# An antibody Fv against a MoaD/ThiS family protein

The starting design was an antibody Fv set against the strands and adjoining loops of a MoaD/ThiS family protein from Thermogladius. All structures and binding changes here were computed, not measured.

Target: MLEVYIKAYGVLGDYVREGRYTFREGVTVRELVETLVPLEVRRRFSIVVFVNDEPAPESRVVYNGDRVVLLPPSSGG

Starting design: VH: EVQLVESGGGLVQPGGSLRLSCAASGFTFSRYGMNWVRQAPGKGLEWVSYISSDGSVIYYADSVKGRFTISRDNAKNSLYLQMNSLRAEDTAVYYCARLSLFPWSGDDDDGGNYWGQGTLVTVSS VL: DIVMTQSPLSLPVTPGEPASISCRSSQSLLLYPDVHLLDWYLQKPGQSPQLLIYLADNRFSGVPDRFSGSGSGTDFTLKISRVEAEDVGVYYCMQRGKPITFGQGTRLEIK

Structure prediction before any mutation:
């Protein structure tokens, strides 16, 4: 099990509470987002992810102690 | 506690070379991008270079492109700046910095923004 | 490169009075809704720079509440509601684009 720090900005903050979350070893950014963000929100907004201050692709593996930031797109949609 | 310690500064003639080092401790160095920032005596801050956590993304200020090379050794928790073809305008204090995009207040040691004490490079004949 | 322009460059202030520093960028610093890639640093005499405000309006841990940041797009402001002697130094705005660039600095002095 790994512990990950998660913070969501903008409208995503209404759906994802800031804090520490636990995931299985080998979880990817895509799987993390699918776990945290309801489907209806993911259909409305493209979600940009940073891991440890770097842009992270969906295939990026997340490790214990990582700091993950979720951002909506710059334009509403 | 997080520490960033620069070394390798000194006096060098124009056209010469120096290699700066930065030793990191107190955080998981391999997980974060790193920066060099310089400050000429009595002048403002100037960003110099960035390297991503795995070294795959590198940026340079226009003033140093082609002369400076940033690198890192994650096994040794070390950041480097190879400076070639040095000019008088490269005279500055050089800082090693972790510049967090999303600093997390009141959190663990990995949430901060950190600067070293700097190392002086003087380029003079 | 994104050019950051600060004003004033020199700011003499009477202790206890407010101070305001402006920073203008040559391009919008908006990354996402309500997220602007603009930080404020203070460099006190003889020290390395220290973070005051991140992402335009977020006060960093341990920074007194007399400091506040505001602005959007290309125009940003750092305010100090009541200047104290320990606030002396050079203030820089910094944008986090590609590449990172700093403003020229504003030297705050007690008069």
């Amino acid at each position: 099990m790994l512990e990950v720090y998660i913070k969501a900005y903008g409208v995503l903050g209404d759906y994802v509470r800031e804090g520490r979350y636990t995931f299985r070893e080998g979880v990817t950014v895509r799987e993390l987002v699918e776990t945290l963000v309801p489907l209806e929100v993911r259909r409305r907004f493209s979600i940009v992810v940073f891991v440890n201050d770097e842009p992270a692709p969906e295939s990026r593996v997340v490790y214990n102690g990582d700091r993950v930031v979720l951002l909506p797109p710059s334009s509403g949609g | 506690e997080v520490q960033l310690v620069e070394s390798g500064g000194g006096l060098v003639q124009p056209g010469g070379s120096l290699r700066l080092s930065c030793a990191a401790s107190g955080f998981t160095f391999s997980r974060y991008g790193m920066n060099w920032v310089r400050q000429a005596p009595g002048k403002g801050l100037e960003w110099v270079s960035y390297i991503s956590s795995d070294g795959s993304v590198i940026y340079y200020a226009d003033s140093v492109k082609g002369r400076f090379t940033i690198s890192r050794d994650n096994a040794k928790n070390s950041l480097y700046l190879q400076m070639n073809s040095l000019r008088a305008e490269d005279t500055a204090v050089y800082y090693c910095a972790r510049l967090s995009l999303f600093p997390w207040s009141g959190d663990d040691d990995d949430g901060g923004n950190y600067w070293g004490q700097g190392t002086l490079v003087t380029v003079s004949s | 490169d994104i050019v950051m322009t600060q004003s004033p460059l020199s700011l003499p202030v009477t202790p206890g009075e407010p101070a305001s520093i402006s920073c203008r960028s040559s391009q919008s610093l908006l990354l996402y809704p309500d997220v602007h890639l603009l930080d404020w640093y203070l460099q006190k005499p003889g020290q390395s720079p220290q973070l005051l405000i991140y992402l335009a309006d977020n006060r960093f841990s341990g920074v007194p509440d007399r400091f506040s940041g505001s602005g959007s797009g290309t125009d940003f402001t750092l305010k100090i509601s009541r200047v104290e002697a320990e606030d002396v130094g050079v203030y820089y705005c910094m944008q986090r684009g590609k590449p990172i660039t700093f403003g020229q600095g504003t030297r705050l002095e007690i008069k």

Numbering is sequential along each chain. Binder residues are marked heavy or light; the rest are the target's.

CDR-H3 sat centrally, with heavy Phe102 against Tyr9, Phe50, Val69 and Leu71, flanked by heavy Leu101 and heavy Trp104. CDR-H2 hydrogen-bonded to Glu54, while CDR-L1 covered Leu71 through Ser74.

## Step 1

Heavy Ser100Asp replaced a serine grazing Asp53, and light Leu55Asn a leucine resting on Tyr9. The pair ranked better and became the baseline.

Neither new side chain explained this: the aspartate sat near Asp53's like charge, and the asparagine made no stable contact. A new salt bridge from light Lys98 to Glu54 may have helped.

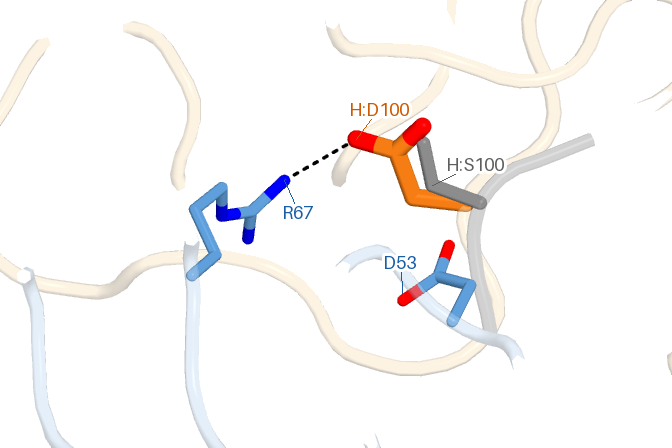
Heavy Ser100Asp near Asp53 and Arg67, with the old side chain gray, the new orange and target residues blue. These views use one predicted model apiece and draw its polar contacts as dashes; a bond that most other predictions lack is treated as absent in the text.

## Step 2

Light Tyr32Ala removed a ring lying on Leu71 and Ser74, while light Lys98Arg changed Glu54's salt-bridge partner. Binding was predicted to improve, and both swaps were kept.

The alanine still touched Leu71, now joined by light Leu31. The arginine retained the bridge and added a hydrogen bond to Asp53's backbone, plausibly because its broad guanidinium could serve both partners.

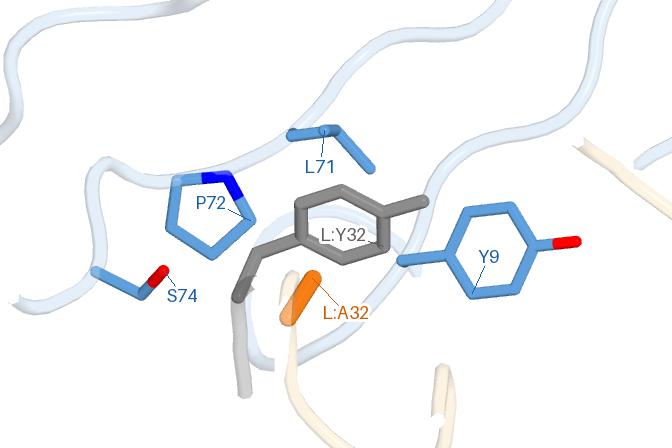
Light Tyr32Ala beside Tyr9, Leu71, Pro72 and Ser74.

## Step 3

Heavy Arg31Gly and heavy Ser52Ile altered residues touching Gly65 and Glu54, respectively. This design ranked worse and was dropped.

Glycine preserved a backbone hydrogen bond to Arg67 but lost Gly65, and isoleucine still met Glu54. A looser loop, or hydrophobic bulk beside a carboxylate, could have been responsible.

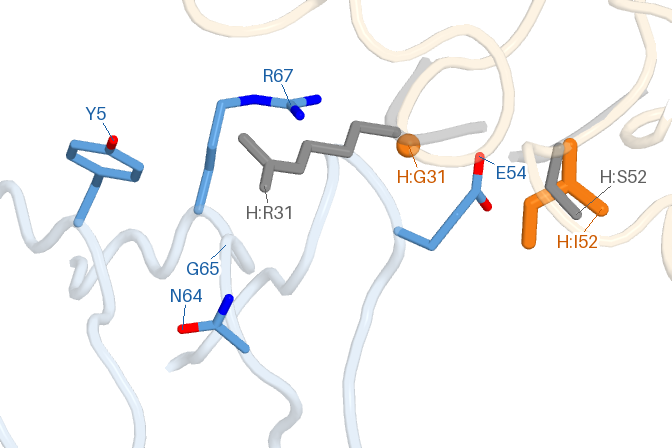
Heavy Arg31Gly and heavy Ser52Ile with Glu54, Gly65 and Arg67.

## Step 4

Heavy Pro103Ala changed a residue whose backbone bonded to Lys7, and light Arg98Lys one holding Asp53 and Glu54. Together they were predicted to impair binding severely.

The Fv shifted, and neither replacement held a contact. Since lysine had reached Glu54 earlier, losing proline's rigidity may have contributed.

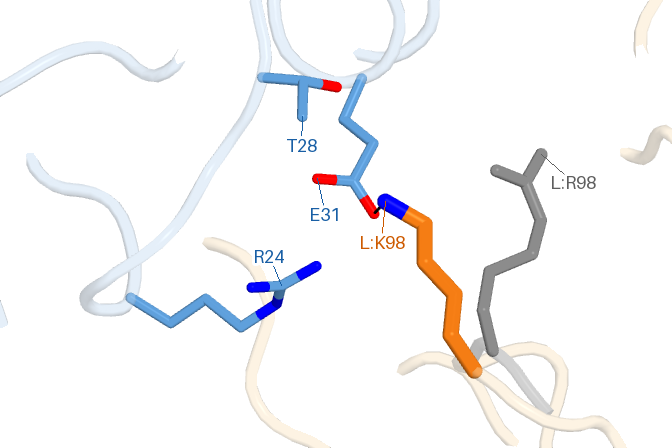
Light Arg98Lys, with the old binder overlaid on the new pose, near Arg24, Thr28 and Glu31.

## Step 5

Heavy Tyr32Gln took a ring off Arg67, and heavy Leu101Arg replaced a leucine against Phe50 and Asp53. The result ranked far worse.

Glutamine only brushed Arg67. The arginine kept the leucine's contacts and added a hydrogen bond, but burying charge beside Phe50, or losing the tyrosine's packing, probably cost more.

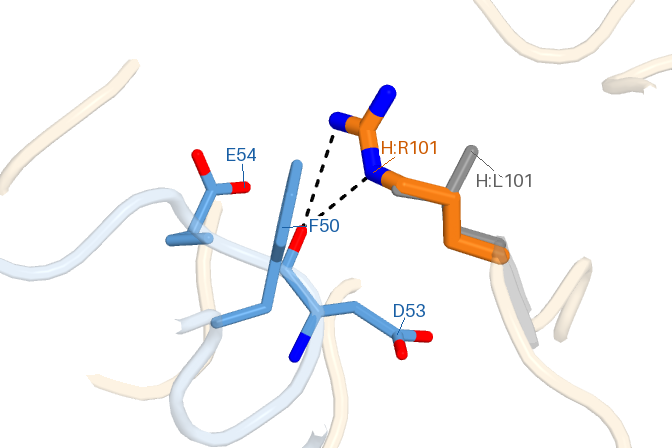
Heavy Leu101Arg with Phe50, Asp53 and Glu54.

## Step 6

Heavy Tyr50Lys replaced a hydrogen-bond partner of Glu54, and light Leu31Met a neighbor of Leu71. The variant was predicted to bind much worse.

Methionine reached Phe50 as well as Leu71, but lysine found no lasting partner. Complementary charge apparently could not replace a well-placed hydroxyl.

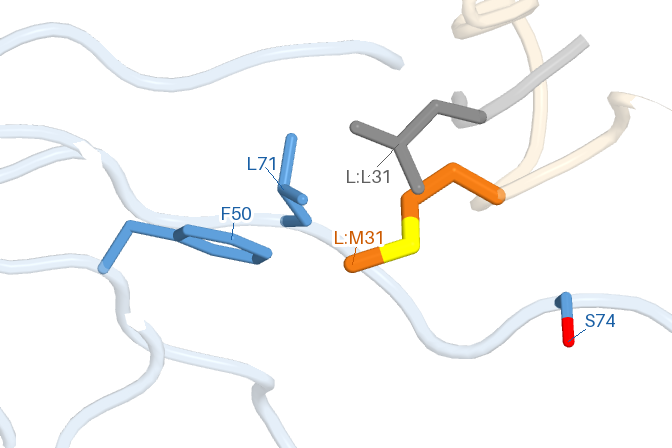
Light Leu31Met beside Phe50, Leu71 and Ser74.

## Step 7

Heavy Tyr50Asp changed the same Glu54 partner, and heavy Asp100Pro removed the acid near Asp53. The design ranked far below the baseline.

The new aspartate made no stable contact, proline skimmed Asp53, and heavy Trp104 left Ile6 and Lys7. Repulsion from Glu54 or a distorted CDR-H3 could account for the drop.

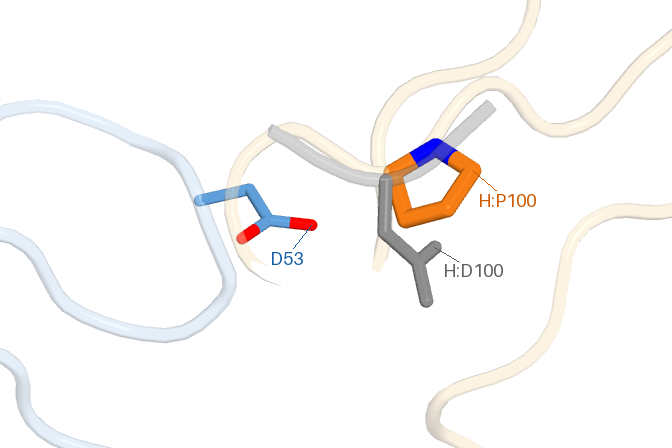
Heavy Asp100Pro next to Asp53.

## Step 8

Heavy Asp100Ile, heavy Trp104Val and light Arg98Asn came together. The aspartate had neighbored Asp53, the tryptophan had covered Tyr5, Ile6, Lys7 and Arg67, and the arginine had held Asp53 and Glu54. Predicted binding was much worse.

Isoleucine made only glancing contacts, valine lost Ile6 and Lys7, and asparagine engaged nothing consistently. The last two were probably too short.

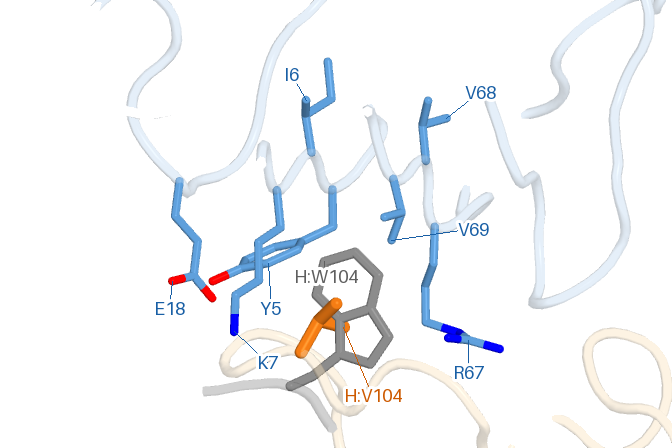
Heavy Trp104Val against Tyr5, Ile6, Lys7 and Arg67.

## Step 9

Heavy Phe102Trp enlarged the ring among Tyr9, Phe50, Val69 and Leu71, while light Pro33Ala replaced a contact with Pro72. This combination ranked far worse.

The Fv could not be placed reliably, so it is only a guess that the indole overfilled the hydrophobic patch.

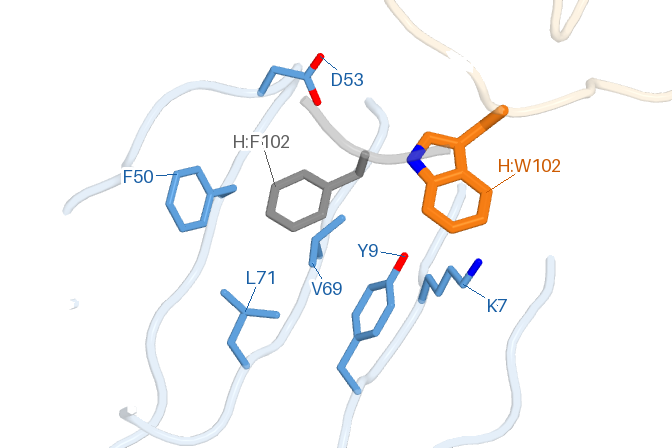
Heavy Phe102Trp, overlaid on the earlier pose, among Tyr9, Phe50, Val69 and Leu71.

## Step 10

Light Leu31Phe changed a Leu71 contact, and light Arg98Ser the link to Asp53 and Glu54. These swaps were predicted to impair binding greatly.

Phenylalanine touched both Phe50 and Leu71, whereas serine had no steady partner. Extra packing seemingly could not repay the lost polar bonds.

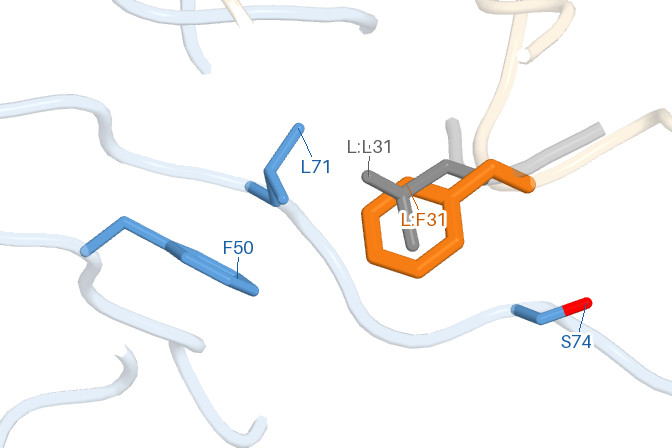
Light Leu31Phe with Phe50, Leu71 and Ser74.

## Step 11

Heavy Tyr32Thr replaced the ring on Arg67, while light Leu31Thr and light Ala32Val altered residues against Leu71. The trio ranked much worse.

No trustworthy pose emerged to explain why, though all three replacements were beta-branched and might have strained their loops.

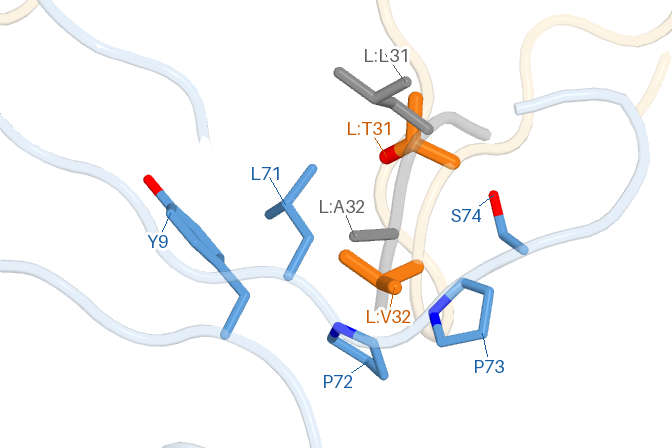
Light Ala32Val and light Leu31Thr, overlaid on the earlier pose, near Tyr9 and Leu71 through Ser74.

## Step 12

Heavy Trp104Phe shrank the ring over Tyr5, Ile6, Lys7 and Arg67. With it came heavy Gly106Asp, at a position without stable contacts, and light Pro33Glu, where proline had touched Pro72. The design was predicted to bind better and became the baseline.

Phenylalanine kept the tryptophan's partners and added Val69, and aspartate formed a salt bridge with Arg20. Glutamate lay against Gly10, bonding to it backbone to backbone, and also hydrogen-bonded to Val11's backbone. Heavy Ser105 gained a backbone bond to Glu18. The wider polar rim likely helped, though no swap was tested alone.

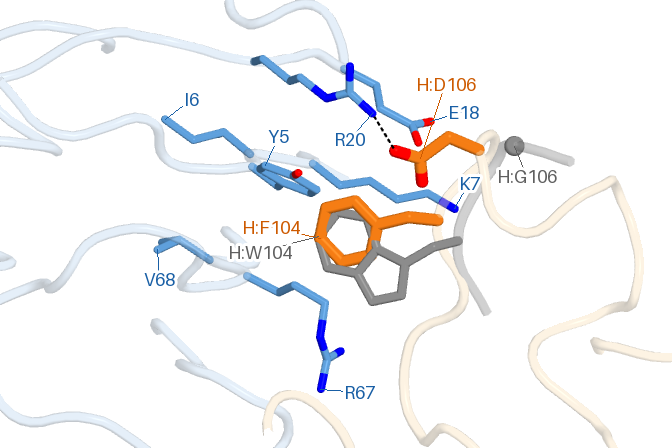
Heavy Trp104Phe and heavy Gly106Asp with Tyr5, Lys7, Glu18, Arg20 and Arg67.

## Step 13

Heavy Ser52Thr and light Arg98Gln both changed partners of Glu54. The pair ranked worse than the new baseline.

Threonine stayed against Glu54, but glutamine kept neither of the arginine's bonds, and heavy Tyr50 and heavy Val57 also let go. The positive charge may have organized this cluster.

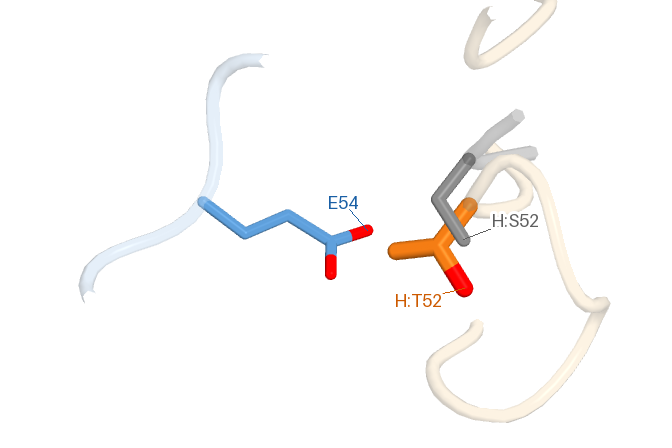
Heavy Ser52Thr beside Glu54.

## Step 14

Heavy Tyr32Gly stripped away the ring on Arg67, and heavy Asp100Tyr replaced the acid beside Asp53. Binding was predicted to be far worse.

The new tyrosine leaned on Asp53, but glycine merely grazed Asn52. Heavy Arg31 lost its backbone bond to Arg67 and pressed against that like charge, a plausible penalty.

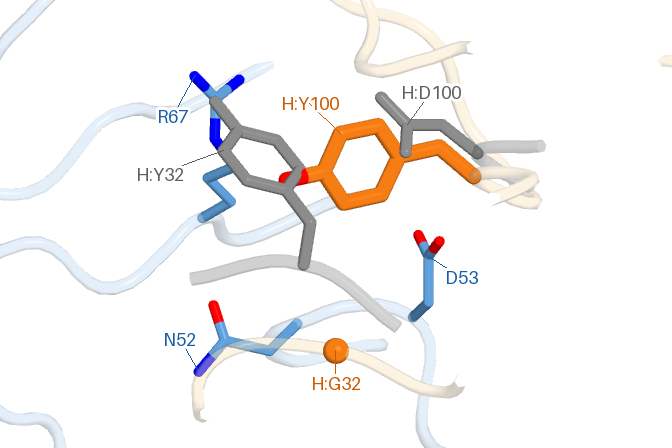
Heavy Asp100Tyr and heavy Tyr32Gly with Asn52, Asp53 and Arg67.

## Step 15

Heavy Arg31Glu reversed the charge of a residue hydrogen-bonded to Tyr5 and, through its backbone, Arg67. Heavy Asp106Tyr replaced Arg20's partner. The variant ranked far worse.

Its placement was too uncertain to read contacts from, although tyrosine could not have preserved the salt bridge.

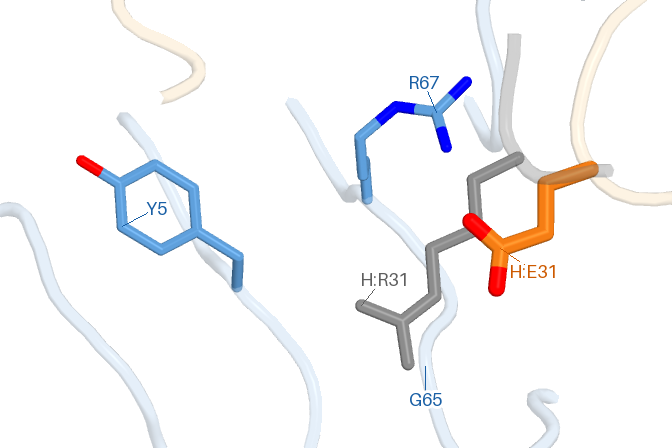
Heavy Arg31Glu near Tyr5, Gly65 and Arg67.

## Step 16

Heavy Ser52Phe and heavy Val57His changed residues against Glu54, and heavy Phe104Leu the ring spanning Tyr5 through Lys7, Arg67 and Val69. A large loss of binding was predicted.

The new phenylalanine touched Glu54 and Pro55, histidine disengaged, and leucine lost Ile6. Hydrogen bonds from heavy Arg31, heavy Tyr50 and heavy Pro103 also disappeared, suggesting a poorer fit across the site.

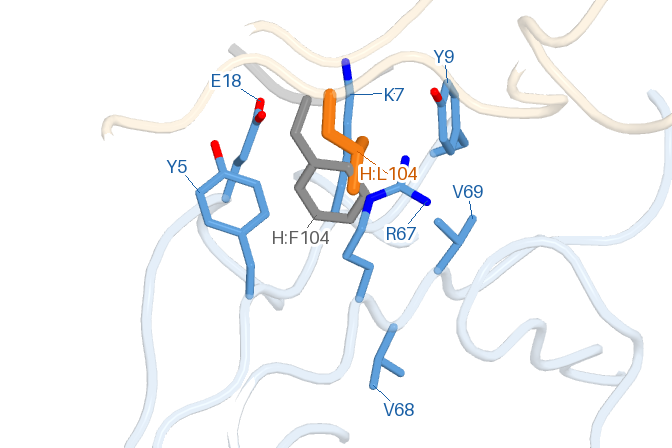
Heavy Phe104Leu among Tyr5, Lys7, Arg67 and Val69.

## Step 17

Heavy Leu101Asn, heavy Ser105Arg and heavy Asp106Tyr replaced, in order, a contact with Phe50 and Asp53, a hydrogen-bond partner of Glu18, and the bridge to Arg20. They ranked much worse.

With no dependable pose, the cause stayed open; lost hydrophobic packing and positive charge near Arg20 were both candidates.

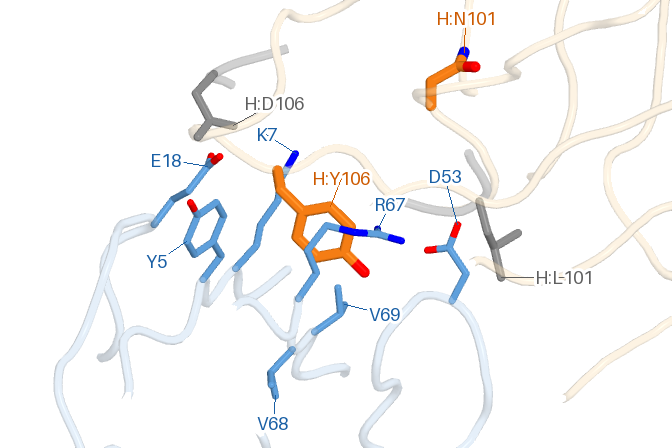
Heavy Asp106Tyr and heavy Leu101Asn, overlaid on the earlier pose, with Lys7, Glu18, Asp53 and Arg67.

## What the target wants

The best design came from step 12 and ranked far better than the start, with a confidently predicted interface. It carried heavy Ser100Asp, Trp104Phe and Gly106Asp, plus light Tyr32Ala, Pro33Glu, Leu55Asn and Lys98Arg.

Final design: VH: EVQLVESGGGLVQPGGSLRLSCAASGFTFSRYGMNWVRQAPGKGLEWVSYISSDGSVIYYADSVKGRFTISRDNAKNSLYLQMNSLRAEDTAVYYCARLDLFPFSDDDDDGGNYWGQGTLVTVSS VL: DIVMTQSPLSLPVTPGEPASISCRSSQSLLLAEDVHLLDWYLQKPGQSPQLLIYNADNRFSGVPDRFSGSGSGTDFTLKISRVEAEDVGVYYCMQRGRPITFGQGTRLEIK

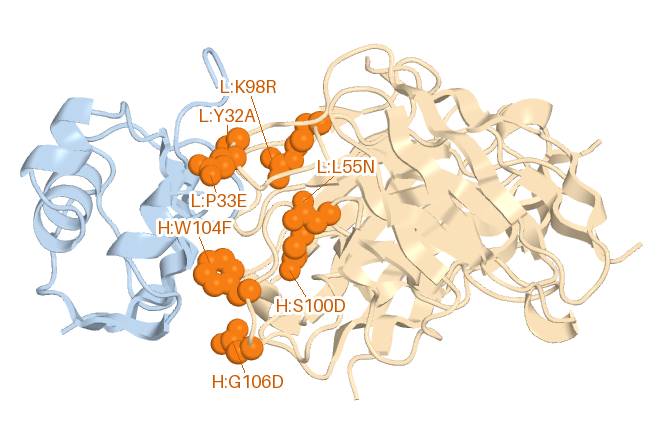
The final complex, with the target pale blue, the binder pale orange and changed side chains as orange spheres.

Because swaps always came in groups, single-position preferences are inferences. The predictions favor a hydrophobic center: heavy Leu101 on Phe50, heavy Phe102 between Tyr9 and Leu71, and aromatic rings at heavy 104 and heavy 32 against Arg67. Around it they favor well-placed polar partners: light Arg98 and heavy Tyr50 for Glu54, heavy Ser105 for Glu18, heavy Asp106 for Arg20, and light Glu33 for the Gly10–Val11 backbone.

They also favor small residues at light 32 and heavy 52, and keeping heavy Arg31, heavy Pro103 and, despite its acidic neighbor, heavy Asp100. They argue against shortening light 98, enlarging heavy 102, making heavy 101 polar, or giving up bonds to Glu54 for extra packing.